A tyrosine on one of the target's helices sat in the middle of this binding site, with leucines nearby and a histidine and a glutamate along the same helix. The target was a polyprenyl synthetase from Pseudomonadaceae, possibly just one domain of it, and the binder was a 114-residue nanobody. All structures and binding changes described here came from a computational model, with nothing measured.

Target sequence: MQVYARAIGLAFQVQDDILDVESDTATLGKRQGADIARDKPTYPALLGLEAAKHYALELRDQALQALSPFDAAAEPLRQLARYIVERRH

Starting nanobody: QVQLQESGGGLVQAGGSLRLSCAASGSISSIIGMGWYRQAPGKQREFVAISFSRSTVYAGSVKGRFTISRDNAKNTVYLQMNSLEPEDTAVYYCNVPTLLGDYWGQGTQVTVSA

A model of the two together, with the target as the first chain:
Amino acid sequence: MQVYARAIGLAFQVQDDILDVESDTATLGKRQGADIARDKPTYPALLGLEAAKHYALELRDQALQALSPFDAAAEPLRQLARYIVERRH
Amino acid sequence: QVQLQESGGGLVQAGGSLRLSCAASGSISSIIGMGWYRQAPGKQREFVAISFSRSTVYAGSVKGRFTISRDNAKNTVYLQMNSLEPEDTAVYYCNVPTLLGDYWGQGTQVTVSA
Repeated sequence: MQVYARAIGLAFQVQDDILDVESDTATLGKRQGADIARDKPTYPALLGLEAAKHYALELRDQALQALSPFDAAAEPLRQLARYIVERRH
Repeated sequence: QVQLQESGGGLVQAGGSLRLSCAASGSISSIIGMGWYRQAPGKQREFVAISFSRSTVYAGSVKGRFTISRDNAKNTVYLQMNSLEPEDTAVYYCNVPTLLGDYWGQGTQVTVSA
């Protein structure tokens, strides 16, 4: 479970950063995104937004792989991994 | 806990090609991706390319000219750099994100002369 927990924790952080950049870009698209880049580094700022999205998907896949030895009782944890990268709020 | 060995840099004329390599060793089971960043003098480090298990991503400025590939048996990532331009001159760093930390090579100089 250590691998699952680490992958989920990173995926939450990466997805939050992606959503913050996408929300700020949609809101600030008329004003440029310079203010976003002046906060502490985020995964989109370090990797680029496209690469950050792929990083989040890789972390989901690693979390799901960590659950492969388990049966249907682990399905709620599998759904959490999928939800993290699919959520839009 | 992950050691990185970079090679393949050097001096090349504009229009030429170079191939960089980076071999990872140590605690490699937690590797998420393998990729490359670069830093030109006086500029911030910028993303070049990264290979994940089923996808690759390139910076727009290198797409079509650079190709990233991996040899998973050797835990080695390669960057084939074609159609090099003077603006590609930089120190190129191997980057290996893992579940346990983010690892960087020591850098290899690439110099493209006009």

Residues are numbered sequentially along each chain, without an antibody numbering scheme. At the start, the nanobody's Ile32, Phe52 and Pro97 surrounded that central target residue, Tyr55. Its framework residues Tyr37 and Phe47 lay against the target's Leu47, while CDR3 reached the target's Arg6 and Ala7. Each candidate made one substitution in the running best and was compared with it.

The first candidate, Val57→Met in CDR2, reduced predicted binding. Valine had rested against the target's Glu50, Ala51 and His54, but with methionine the model could not place the nanobody reliably. A short, branched side chain may fit this helix surface better than a long, flexible one.

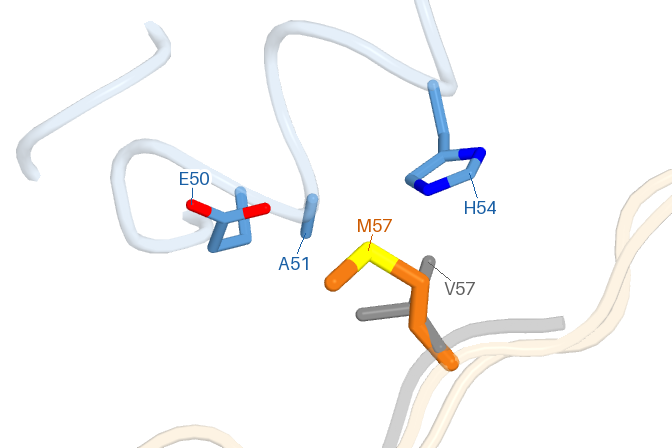
Val57→Met beside the target's Glu50, Ala51 and His54, with the old side chain gray, the new one orange and target residues blue. Here and below, any dashes link polar atoms that lie close in one sampled model; a bond that most other predictions lack is treated as absent in the text.

Asp102→Tyr in CDR3 was inferior by the score. The aspartate had no consistent partner on the target, and the tyrosine variant had no dependable binding geometry, so the contacts left the loss unexplained.

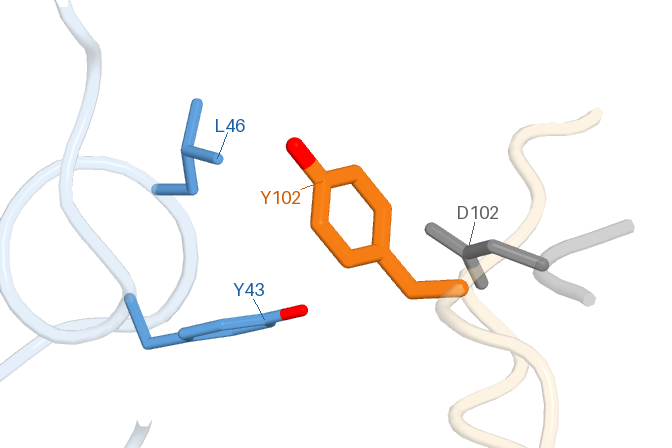
Asp102→Tyr with the target's Tyr43 and Leu46.

With Leu99→Asp, also in CDR3, predicted affinity decreased. Leucine had touched the target's Ala7, and its replacement left the complex uncertain. A carboxylate is costly to strip of water, and a methyl group probably offered little in return.

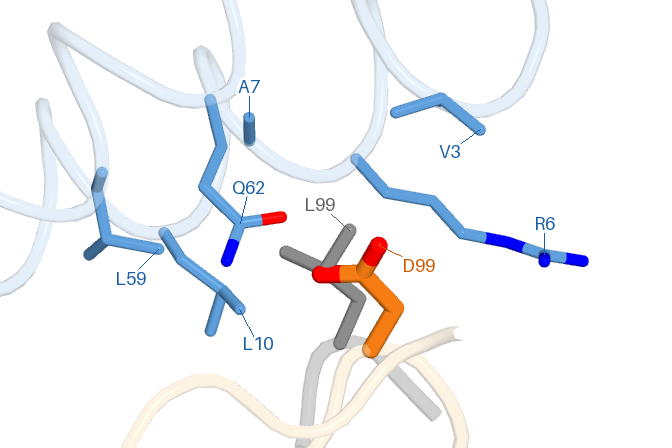
Leu99→Asp, overlaid on the earlier pose, with the target's Val3, Arg6, Ala7, Leu10, Leu59 and Gln62.

Ile32→Tyr in CDR1 made the nanobody less likely to bind, by the model. Isoleucine had nestled among the target's Tyr55, Glu58 and Leu59, whereas tyrosine gave no convincing arrangement. The ring may have been too large for that space.

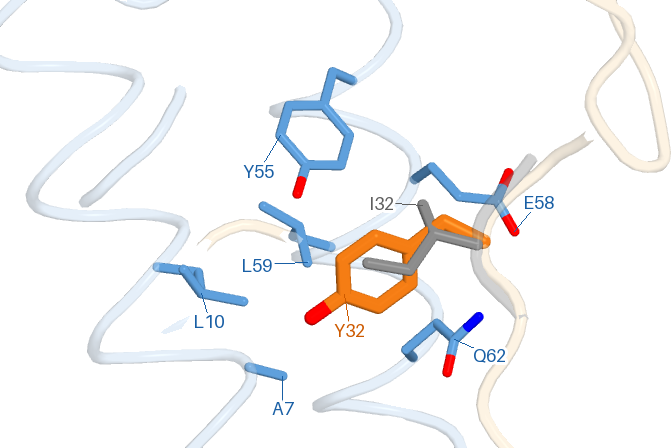
Ile32→Tyr, overlaid on the earlier pose, with the target's Ala7, Leu10, Tyr55, Glu58, Leu59 and Gln62.

Predicted binding was reduced by Ser53→Arg in CDR2. Serine had hydrogen-bonded to the target's Glu58 through both its side chain and its backbone. Arginine could in principle pair with a glutamate, but no reliable complex emerged, perhaps because it was too long for this position.

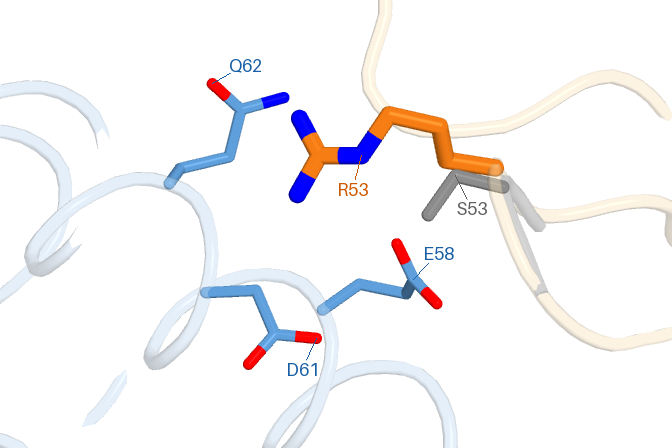
Ser53→Arg near the target's Glu58, Asp61 and Gln62.

Ile31→Pro in CDR1 improved predicted binding and became the running best. Both residues made a backbone hydrogen bond to the target's Gln62. Elsewhere, the nanobody's Leu99 gained contact with the target's Arg6, while its Tyr37 lost both packing and a hydrogen bond with the target's Leu46. That exchange did not clearly account for the gain, though proline restricts the backbone and may have steadied the loop.

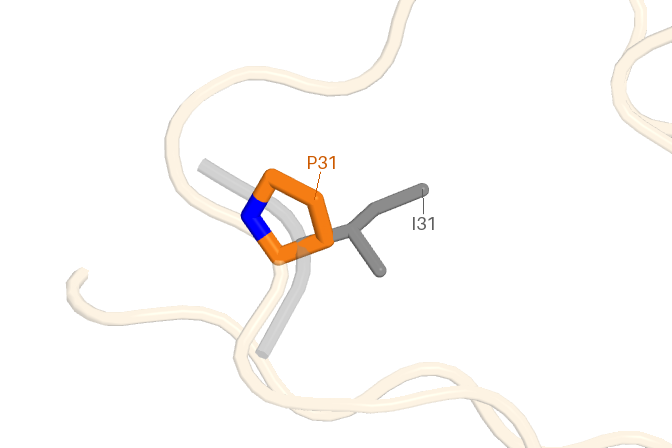
Ile31→Pro, with no target residue near enough to be drawn.

Val57→Met, now made alongside Pro31, sharply decreased predicted affinity. Valine's fit against the target's Glu50, Ala51 and His54 again gave way to an uncertain complex. Seeing this in both backgrounds strengthened the case for a compact residue here.

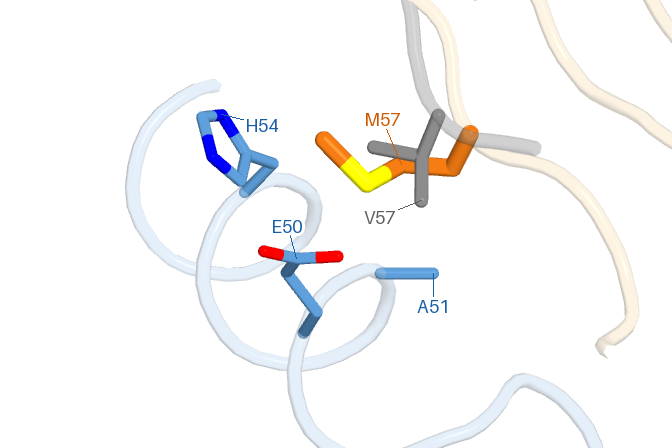
Val57→Met in the Pro31 design, with the target's Glu50, Ala51 and His54.

The candidate carrying Leu99→Phe was far inferior by the score. Leucine had been lying against the target's Arg6 and Ala7, and with phenylalanine the model found no trustworthy placement. Hydrophobicity alone was apparently insufficient, and a rigid ring may have been the wrong shape.

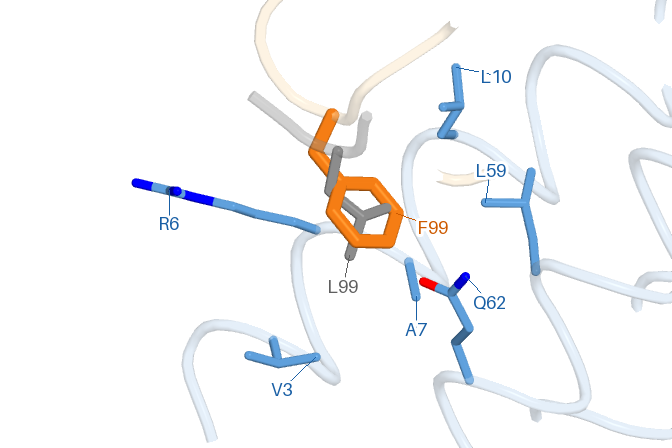
Leu99→Phe among the target's Val3, Arg6, Ala7, Leu10, Leu59 and Gln62.

Phe52→Tyr in CDR2 lowered predicted affinity. Phenylalanine had covered the target's His54, Tyr55 and Glu58, yet adding just a hydroxyl left the binding geometry in doubt. There may have been no room or hydrogen-bond partner for a polar group at the ring's tip.

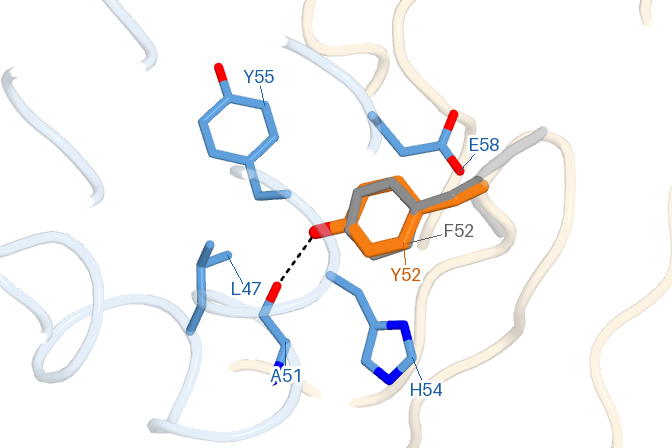
Phe52→Tyr with the target's Leu47, Ala51, His54, Tyr55 and Glu58.

Leu99→Gln left predicted binding about the same. Glutamine kept leucine's contacts with the target's Arg6 and Ala7, reached its Leu10 and hydrogen-bonded to its Gln62. The new interactions may only have repaid the cost of burying an amide. The position evidently tolerated neutral polarity, but the running best kept leucine.

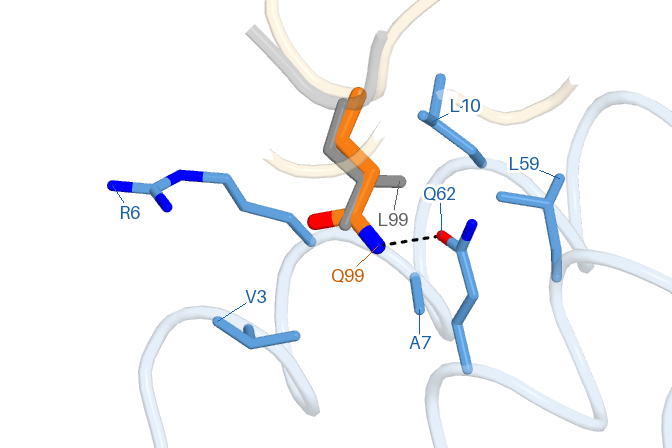
Leu99→Gln among the target's Val3, Arg6, Ala7, Leu10, Leu59 and Gln62.

By the model, Ser55→Tyr in CDR2 made binding much less likely. The serine had sat against the target's His54 and hydrogen-bonded to it, while the tyrosine variant could not be positioned with confidence. Both residues carry a hydroxyl, but tyrosine holds it much farther out, on a ring that probably crowded the helix.

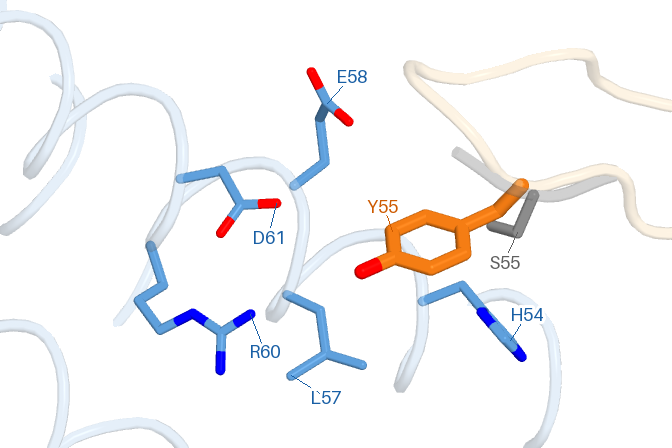
Ser55→Tyr, overlaid on the earlier pose, with the target's His54, Leu57, Glu58, Arg60 and Asp61.

Pro97→Leu in CDR3 greatly increased predicted affinity and was carried forward. Proline had touched only the target's Tyr55, whereas leucine spanned both Tyr55 and Leu47, plausibly filling a hydrophobic gap between them.

The surrounding interface shifted too. The nanobody's Tyr37 gained packing and a hydrogen bond to the backbone of the target's Leu47, and its Ile32 traded the target's Leu59 for Gln62. Hydrogen bonds from the nanobody's Pro31 to Gln62 and from its Ser55 to His54 disappeared, suggesting that a better fit at the center outweighed them.

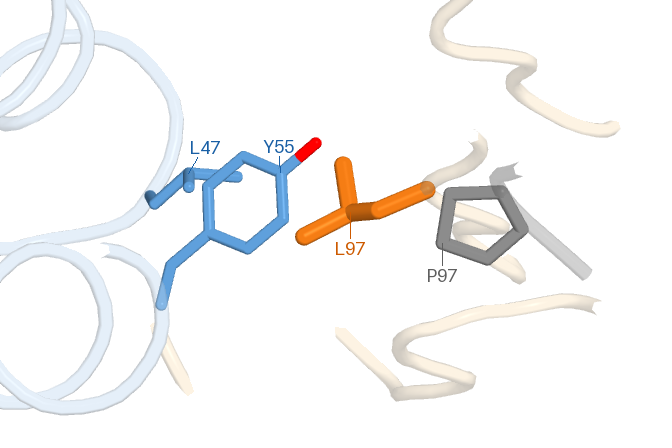
Pro97→Leu beside the target's Leu47 and Tyr55.

Ser53→Pro improved predicted binding and joined Pro31 and Leu97 in the running best. Proline gave up serine's hydrogen bonds to the target's Glu58 and simply rested against that residue, while the nanobody's neighboring Arg54 came into contact with the target's Asp61. Given the earlier arginine result, position 53 seemed to need compactness more than hydrogen bonding. Proline may also have held the turn in a useful shape.

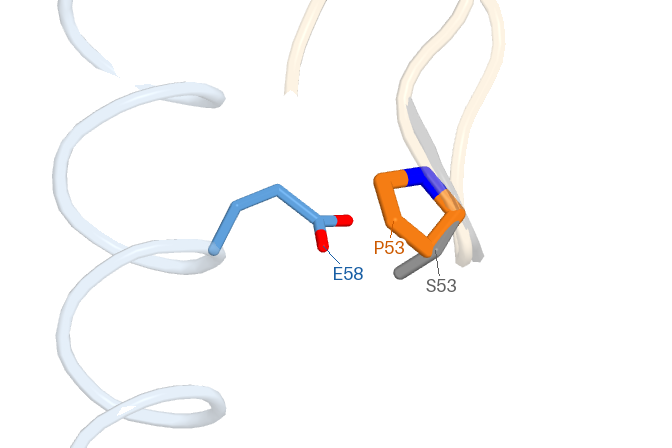
Ser53→Pro next to the target's Glu58.

Predicted affinity was essentially unchanged by Leu99→Ile. Isoleucine faced the target's Val3, Leu59 and Gln62 in place of Arg6 and Ala7. The nanobody's Gly101 gained a backbone hydrogen bond to the target's Tyr55, and its Trp104 reached Leu46 and Leu47, but its Ile32 lost Tyr55 and its Phe47 lost Ala51. These gains and losses appeared to cancel, and leucine stayed.

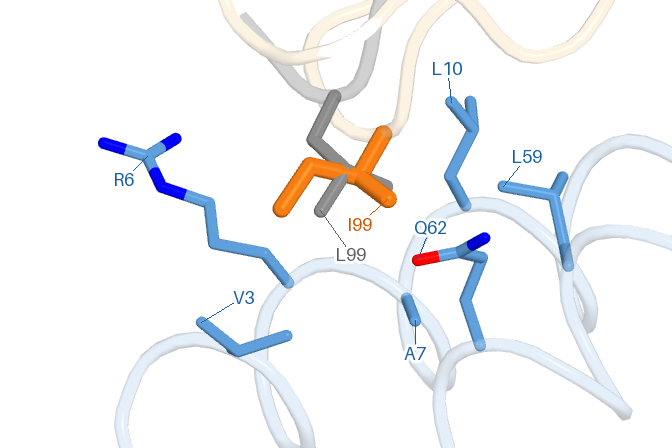
Leu99→Ile among the target's Val3, Arg6, Ala7, Leu10, Leu59 and Gln62.

Phe52→Gly severely reduced predicted binding. Removing the side chain took away the surface that had met the target's His54, Tyr55 and Glu58, and no well-defined complex remained. Together with the tyrosine result, this suggested that the spot needed filling with a nonpolar group of closely matched size.

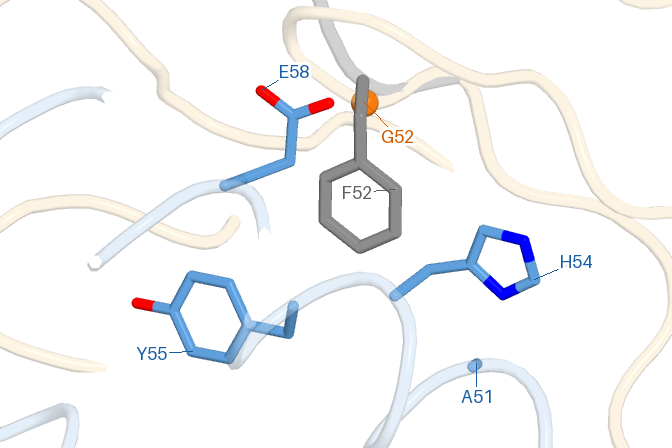
Phe52→Gly, overlaid on the earlier pose, with the target's Ala51, His54, Tyr55 and Glu58.

Leu100→Phe in CDR3 was neither superior nor inferior by the score. Either side chain leaned on the target's Arg6, and the nanobody's Leu99 added a backbone hydrogen bond to that arginine. An aromatic ring can stack on arginine, but it brought no clear advantage here and was not kept.

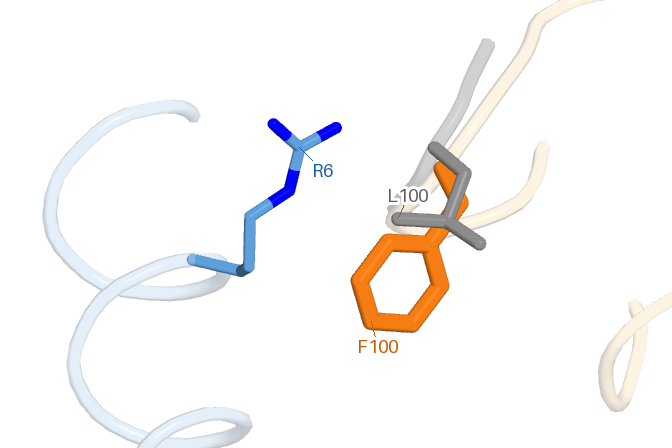
Leu100→Phe against the target's Arg6.

The overall best design therefore combined Ile31→Pro, Pro97→Leu and Ser53→Pro. Its predicted binding was much better than that of the starting nanobody, and its interface was modelled with confidence.

Final nanobody: QVQLQESGGGLVQAGGSLRLSCAASGSISSPIGMGWYRQAPGKQREFVAISFPRSTVYAGSVKGRFTISRDNAKNTVYLQMNSLEPEDTAVYYCNVLTLLGDYWGQGTQVTVSA

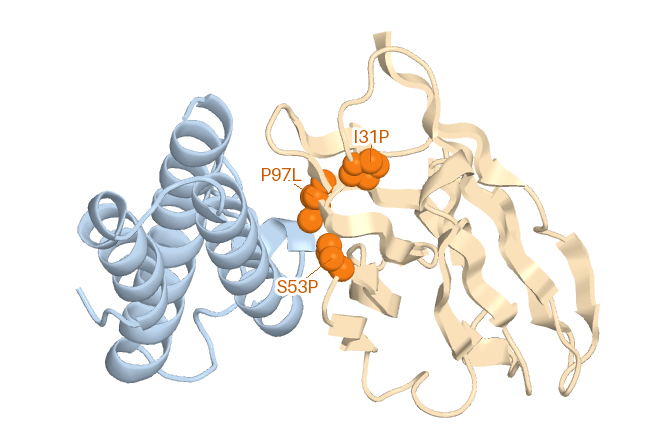
The whole final complex, with the target pale blue, the nanobody pale orange and side chains that differ from the start as orange spheres.

Overall, the predictions favored closely fitted nonpolar side chains around the target's Tyr55: isoleucine at nanobody position 32, phenylalanine at 52 and, above all, leucine at 97, which also reached the target's Leu47. The framework's Tyr37 and Phe47 supported this core at the target's Leu47 and Ala51. Along the same helix, the model preferred compact residues at nanobody positions 53, 55 and 57, with proline favored at 53 and also at 31 in CDR1.

Around the edge, the final model paired the nanobody's Arg54 with the target's Asp61 in a salt bridge and hydrogen-bonded its Asp102 to the target's Tyr43, though neither interaction was tested in isolation. Nanobody position 99 accepted medium-sized, uncharged side chains, and 100 took leucine or phenylalanine. The predictions argued against tyrosine at 32, 52, 55 or 102, long side chains at 53 or 57, aspartate or phenylalanine at 99, and stripping away the ring at 52.